The target is arylamine N-acetyltransferase from Vibrio parahaemolyticus, or possibly one domain of it.

Target sequence: LNTLGFEARSLLGRVHVSGTPTGRSHQITLVTLEEQTWIVDVGFGSNTPRAPLPFILDQVIQTDLQTFRFVKDAQFGYFLQVLSTDGTDTWNNLYSFDLEFVFAGDIACSNFFTSTSPNSRFTSARVAARATESGLVTLLNYTLRCTNHEALTEIELEPGQTYLDALKEYFGIELDAQYDELRPLPDA

The site comprises a strand (S124 to A131), helical surfaces around F112 and F171, and nearby loops. The binder, a 63-residue minibinder, pairs its fourth strand with the target's strand and rests its first helix near F112.

Starting design: SRLEEIADEVLDLLESNGFELVSRERDGDRYTLVLRRGNFVVMATISRLDDDYSVFFELDRLN

Backbone model:
């Protein structure tokens, strides 16, 4: 939205920690505030940044726990790198990303393919995403997440009619079924 | 139309991941895709909400 120049845009990246890049499954947000661009990552893992990072190439970014930088790469676009903590002074690739347009469908597919991975135990899944001007609303099974302005809200939906009501309210989705006609999802 | 463009992009992403189209249908502001990959069946619904779009997947693994 246009409140004092705040803009947010979703990006998708590839995780490189294992040496082989993943598909575009790592969800990050590019935030522009007062002509400064930031990368905001709500990822999971010990090496994931805990605070917004200024998106400035080749600038060393020291946090209280880690040292990061962004570099350009001819093949993968950009890398977020972290400085090793073992005294070798080597930079390790955490994830790569590009600035290609990403819309709700890309996010939903990212969540969906995580659910269909050979390592996944899911036998069924429901995934939704809706990009709004002010942020992103997503659903993974029972977990509803709203990233809006500078806040993240997470709600665990209850099975039943309230679940169907939430699909309609947040995503405009009206299933042609009663809740007990849906395939069961894995427990939360 | 914009709805069809988004549906085509979703279809391309699913097909690039090995899913094969079974059916596609548009009903006003709603576009529905059904695809299959081995034991997985997915129904993807793309809906227009004013100026926003939502994407919804229902995944079933057939045994």
């Amino acid at each position: 939205l246009n409140t004092l120049g705040f803009e947010a845009r979703s990006l998708l990246g590839r995780v490189h920690v294992s040496g082989t890049p993943t598909g575009r499954s790592h969800q990050i947000t590019l935030v522009t505030l007062e002509e400064q661009t930031w990368i905001v990552d709500v990822g999971f893992g010990s090496n994931t940044p805990r605070a917004p990072l200024p998106f400035i190439l080749d600038q060393v970014i020291q946090t209280d726990l880690q040292t990061f930088r962004f570099v350009k790469d001819a093949q993968f676009g950009y890398f977020l790198q972290v400085l090793s903590t073992d005294g070798t002074d080597t930079w390790n690739n955490l994830y790569s990303f590009d600035l290609e347009f990403v819309f709700a469908g890309d996010i939903a597919c990212s969540n969906f393919f995580t659910s269909t991975s050979p390592n996944s135990r899911f036998t069924s899944a429901r995934v939704a995403a809706r990009a709004t001007e002010s942020g992103l609303v997503t659903l993974l099974n029972y977990t509803l997440r709203c990233t809006n302005h500078e806040a993240l809200t997470e709600i665990e939906l209850e099975p039943g009619q309230t679940y169907l009501d939430a699909l309609k309210e947040y995503f405009g989705i009206e299933l042609d079924a009663q809740y007990d006609e849906l395939r069961p999802l894995p427990d939360a | 139309s914009r709805l069809e463009e988004i549906a085509d992009e979703v279809l391309d992403l699913l097909e690039s991941n090995g899913f094969e189209l079974v059916s596609r249908e548009r009903d006003g502001d709603r576009y529905t895709l059904v695809l299959r990959r081995g034991n997985f069946v997915v129904m993807a619904t793309i809906s227009r909400l004013d100026d926003d779009y939502s994407v919804f997947f229902e995944l079933d693994r057939l045994n």

All structures and binding effects described here are computed predictions, not measurements. Mutations always refer to the binder, and each design is compared with the working design, the best so far.

## Design 1

What does S54D do in the binder's fourth strand?

Result: The modelled interaction gets weaker. S54 lies against target R130 and F171 and hydrogen-bonds to the F171 backbone. The variant cannot be placed reliably, perhaps because a charged aspartate suits this close fit poorly.

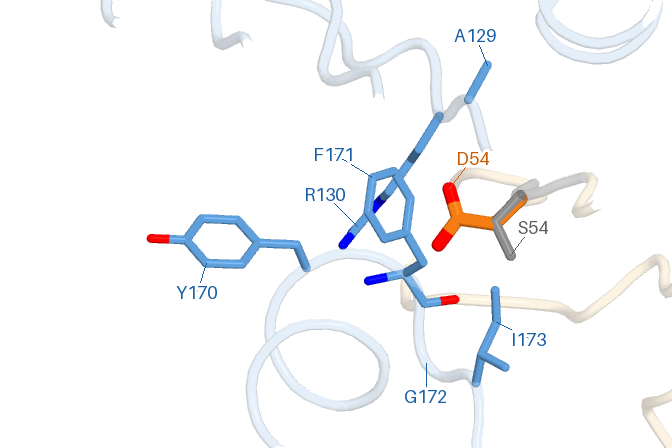
S54D overlaid on the earlier pose near R130 and F171, with the old side chain gray, the new one orange and target residues blue. Only one of the repeated predictions is pictured each time, with dashes for its possible hydrogen bonds; the description keeps to bonds found in a majority of the models.

## Design 2

How does F56Y/R61D/L62I fare?

Result: It scores about level with the working design. Tyrosine keeps the contacts of F56 with target R126, L167, I173 and L175, and adds A128. Position 61 still bonds to T123 through its backbone, which may explain why charge reversal is tolerated. Loop position 62 has no lasting contact either way.

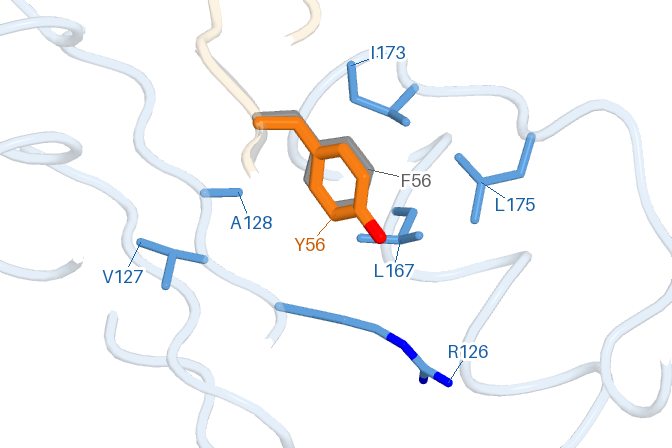
F56Y among target R126, A128, L167, I173 and L175.

## Design 3

What happens with F19G/F57H/L59N?

Result: The design scores below the working design, and its pose is uncertain. The original residues, F19 in a loop and F57 and L59 in the fourth strand, all touch target F112. Losing so much hydrophobic cover probably hurts, though no single mutation can be blamed.

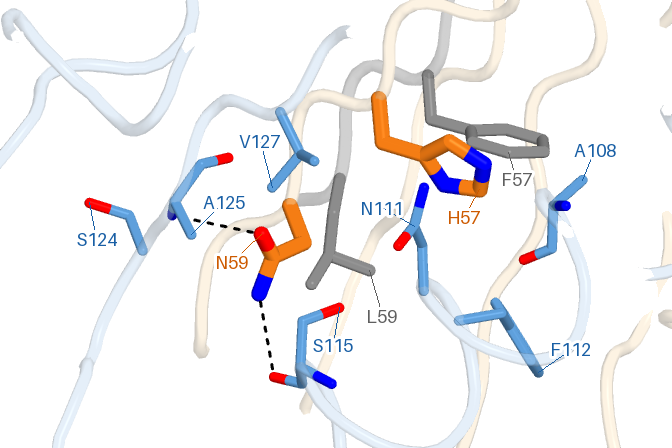
F57H and L59N near target A108, F112, A125 and V127.

## Design 4

Does R2H/L49F make a difference?

Result: The score is essentially unchanged. In the third strand, phenylalanine meets the same target residues as L49 (R130, F171 and G172), so the larger group seems to add little. Helix residue R2 only grazes target F101, and histidine makes no consistent contact.

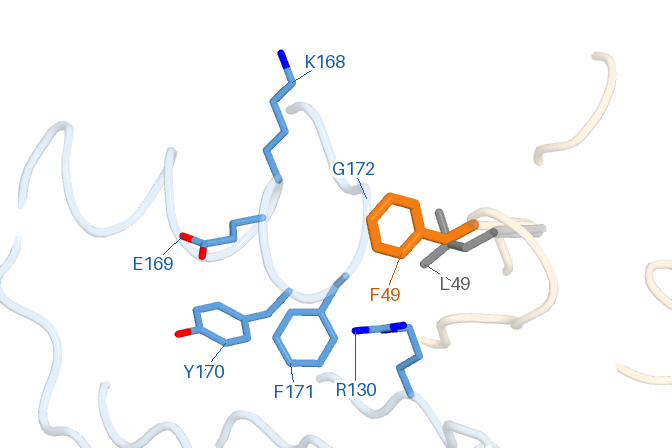
L49F beside target R130, F171 and G172.

## Design 5

What follows from N17W/V55M?

Result: The modelled interaction weakens, and no dependable pose emerges. Helix residue N17 rests on target F113, while V55 fits against A104, G105 and A108 and pairs its backbone with A129. Both replacements are larger, so either might crowd the interface.

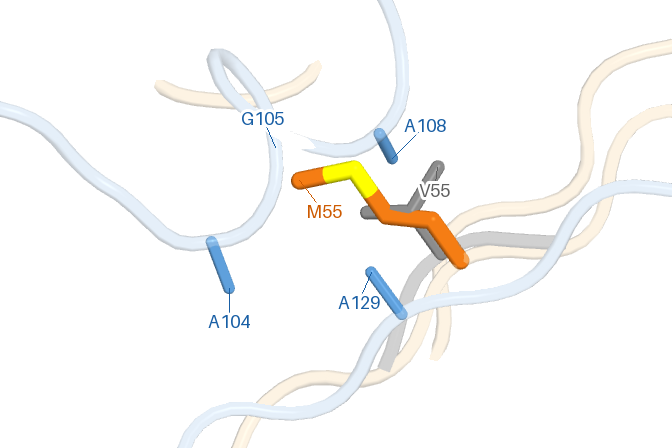
V55M near target A104, G105, A108 and A129.

## Design 6

Where does R2K/F56K land?

Result: It scores below the working design, with no trustworthy placement. R2 hardly reaches the target, so F56K is the likelier cause: it would put a positive charge among hydrophobic L167, I173 and L175, next to the target's positive R126.

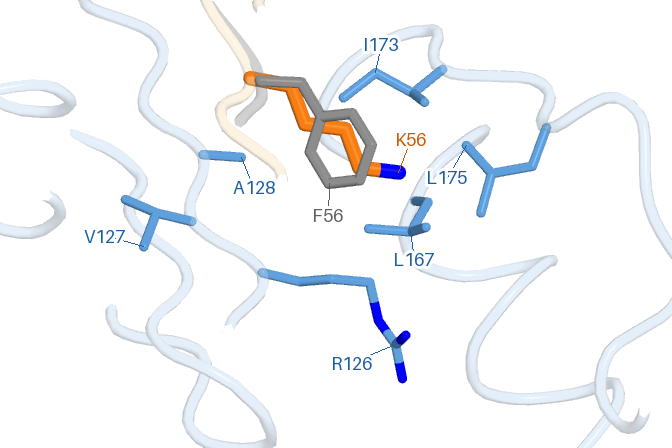
F56K laid onto the earlier pose, near target R126, L167, I173 and L175.

## Design 7

What is the effect of D27K/E58D?

Result: The modelled interaction gets stronger, and this becomes the working design. E58 merely leans on target R126, whereas the shorter aspartate forms salt bridges with R126 and R183. The binder's L59 backbone also gains a hydrogen bond to R183. Position 27, in the first strand, stays clear of the target, which points to E58D without isolating it.

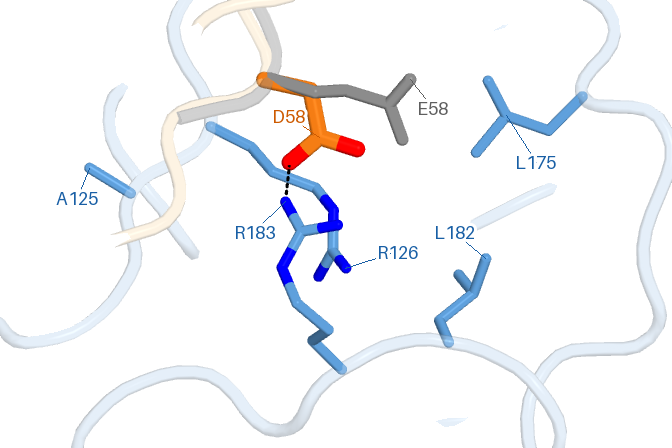
E58D with target R126 and R183.

## Design 8

How does R30Q/S47A/F57Y compare?

Result: It scores above the working design, and all three mutations carry forward. R30 and S47, in the second and third strands, only brush the target; Q30 hydrogen-bonds to the E174 backbone and A47 settles against I173. Y57 keeps the backbone pairing with V127, and its packing shifts from C109 to V127. Binder L13 and L14 lose touch with F113, and S54 with R130. The credit cannot be divided among the mutations.

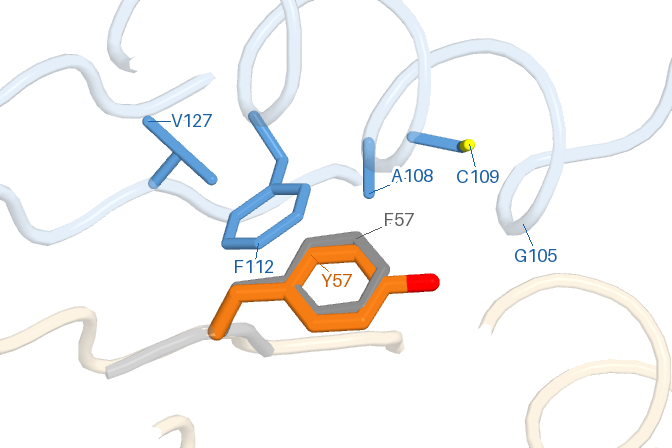
F57Y beside target A108, C109, F112 and V127.

## Design 9

What does Y53K/Y57M do to the fourth strand?

Result: The modelled interaction gets much weaker, leaving the pose unresolved. Y53 only skims the target, while Y57 lies against A108, F112 and V127. Flexible methionine may fill that space less well than a ring, but Y53K could also disturb the binder's own fold.

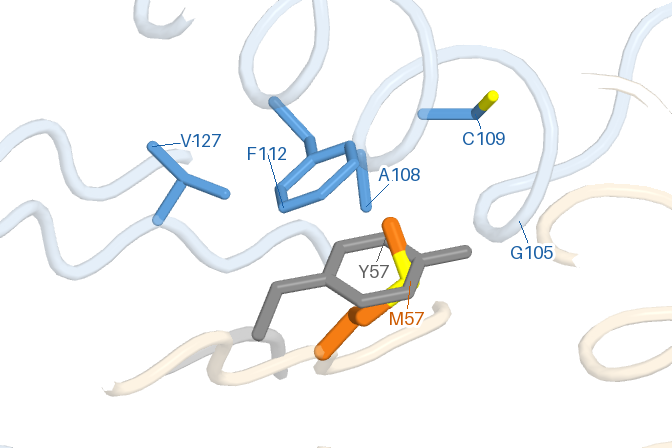
Y57M superimposed on the earlier pose, near target A108, F112 and V127.

## Design 10

What comes of D60S alone?

Result: It scores far above the working design and takes its place. Serine still touches target R183 but gives up the aspartate's salt bridge. Binder Y57 also loses its packing on V127, and D58 its packing on R126. The gain belongs to this mutation, yet the contacts do not explain it.

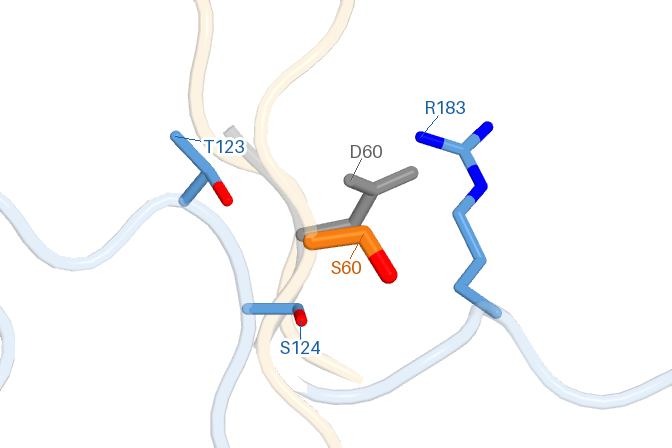
D60S near target T123, S124 and R183.

## Design 11

How does the binder respond to S54A/L62D?

Result: The modelled interaction becomes weaker. Alanine touches target R130 and F171 but lacks the serine's hydrogen bond to the F171 backbone. Position 62 only grazes R183 before and after, and binder L13 picks up D106. Together with S54D, this suggests that the serine hydroxyl matters.

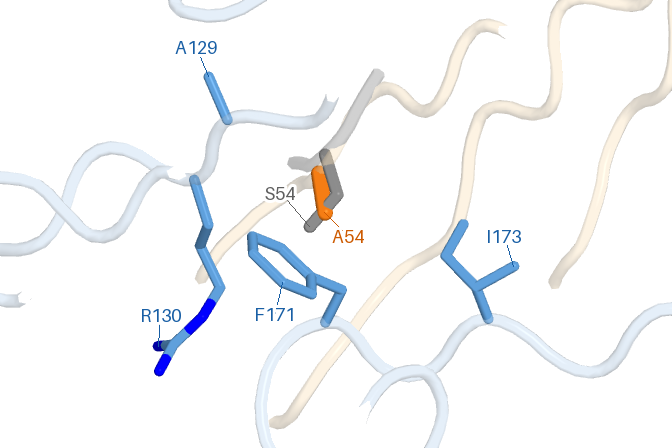
S54A beside target R130 and F171.

## Design 12

What does L13N/R37Q change?

Result: This pair scores below the working design. Helix residue L13 packs against target C109, whereas polar asparagine scarcely reaches C109 or D106. Position 37, in the second strand, has no regular contact in either form, so lost hydrophobic packing is the likelier explanation.

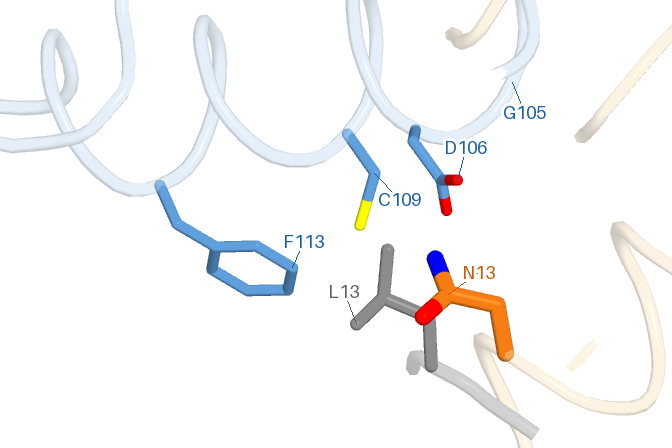
L13N near target D106 and C109.

## Design 13

How does F56Y/Y57I turn out?

Result: The modelled interaction gets weaker. Y56 keeps the same partners as F56, and I57 adds packing on target F112 and V127 to that on A108 and C109, so the contacts offer no explanation. Since F56Y appeared in a neutral design earlier, suspicion falls on losing the ring at 57.

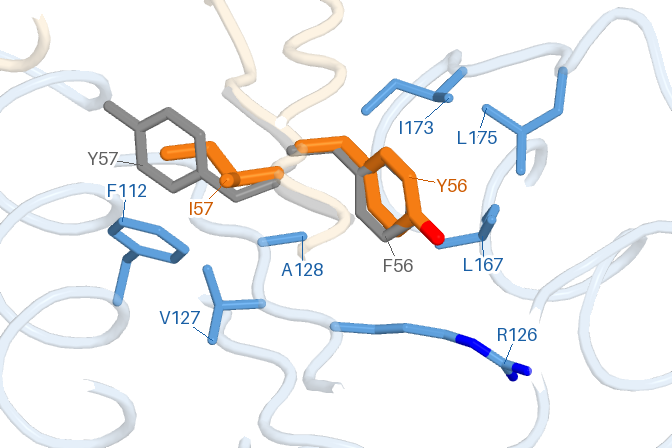
F56Y and Y57I near target F112, V127, L167 and I173.

## Design 14

What happens with D52P/S60Q?

Result: It scores far below the working design. D52, at the start of the fourth strand, touches target T132 and forms a salt bridge with R130; proline touches only A131 and may distort the strand. Q60 gains a hydrogen bond to R183, and binder Q30 and L59 add packing. Either mutation could be responsible, since aspartate at 60 also bonds to R183 yet scores below serine.

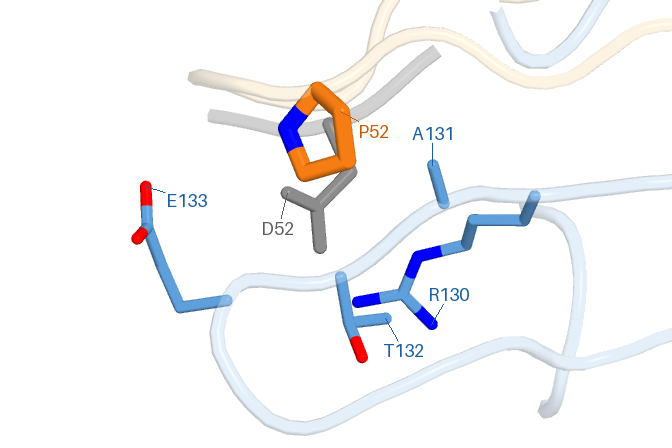
D52P near target R130, A131 and T132.

## Design 15

How does N17P/F56W/R61E fare?

Result: The modelled interaction gets much weaker, although all three positions keep their target partners and binder L13 and Y57 gain contacts. Proline may disrupt the first helix, or tryptophan may fit awkwardly against target L167, I173 and L175, but the contacts do not settle it.

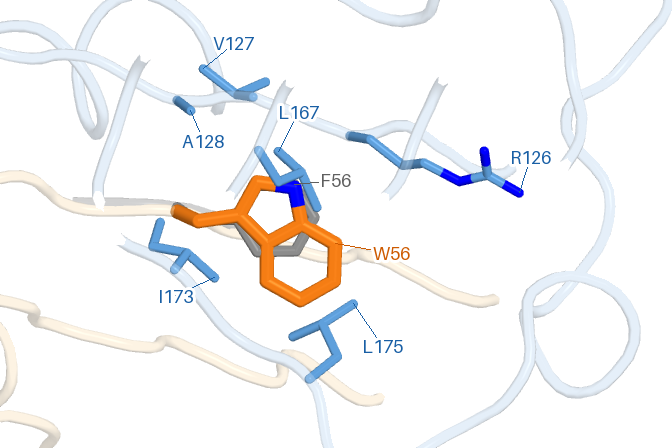
F56W among target R126, L167, I173 and L175.

## The final design

Design 10 is the best overall, carrying D27K/R30Q/S47A/F57Y/E58D/D60S. It scores far above the start, and its interface is predicted with confidence.

Final sequence: SRLEEIADEVLDLLESNGFELVSRERKGDQYTLVLRRGNFVVMATIARLDDDYSVFYDLSRLN

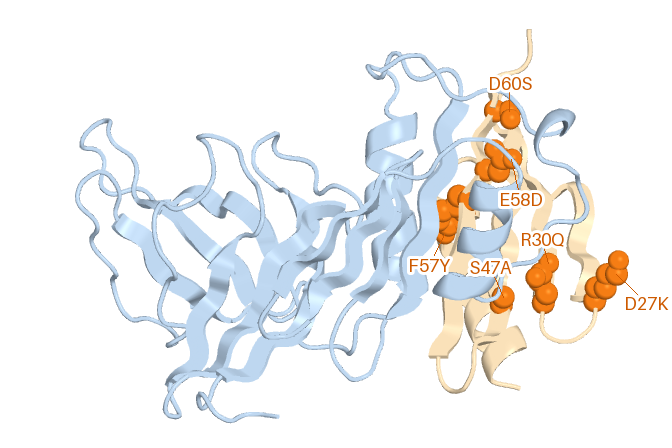
The final complex, with the target pale blue, the binder pale orange and side chains that differ from the start as orange spheres.

## What this target wants

The predictions favor a binder strand whose backbone pairs, at positions 55, 57, 59 and 61, with target A129, V127, A125 and T123. They favor phenylalanine or perhaps tyrosine at 56 against L167, I173 and L175, and an aromatic ring at 57 over A108 and C109. Hydrophobic residues appear to suit binder positions 13, 49 and 59, with compact valine at 55.

The clearest polar preference is serine over aspartate at 60, beside target R183. Serine at 54 for the F171 backbone and aspartate at 52 for R130 also look favorable. Binder Q30, A47 and D58 come from improved designs but are not tested alone, and the salt bridges of D58 do not appear in the final interface.

The predictions disfavor aspartate at 54 and, less certainly because the mutations come in groups, lysine at 56, polar replacements on the face meeting C109 and F112, bulkier residues at 17 or 55, and proline in the contacting helix or strand.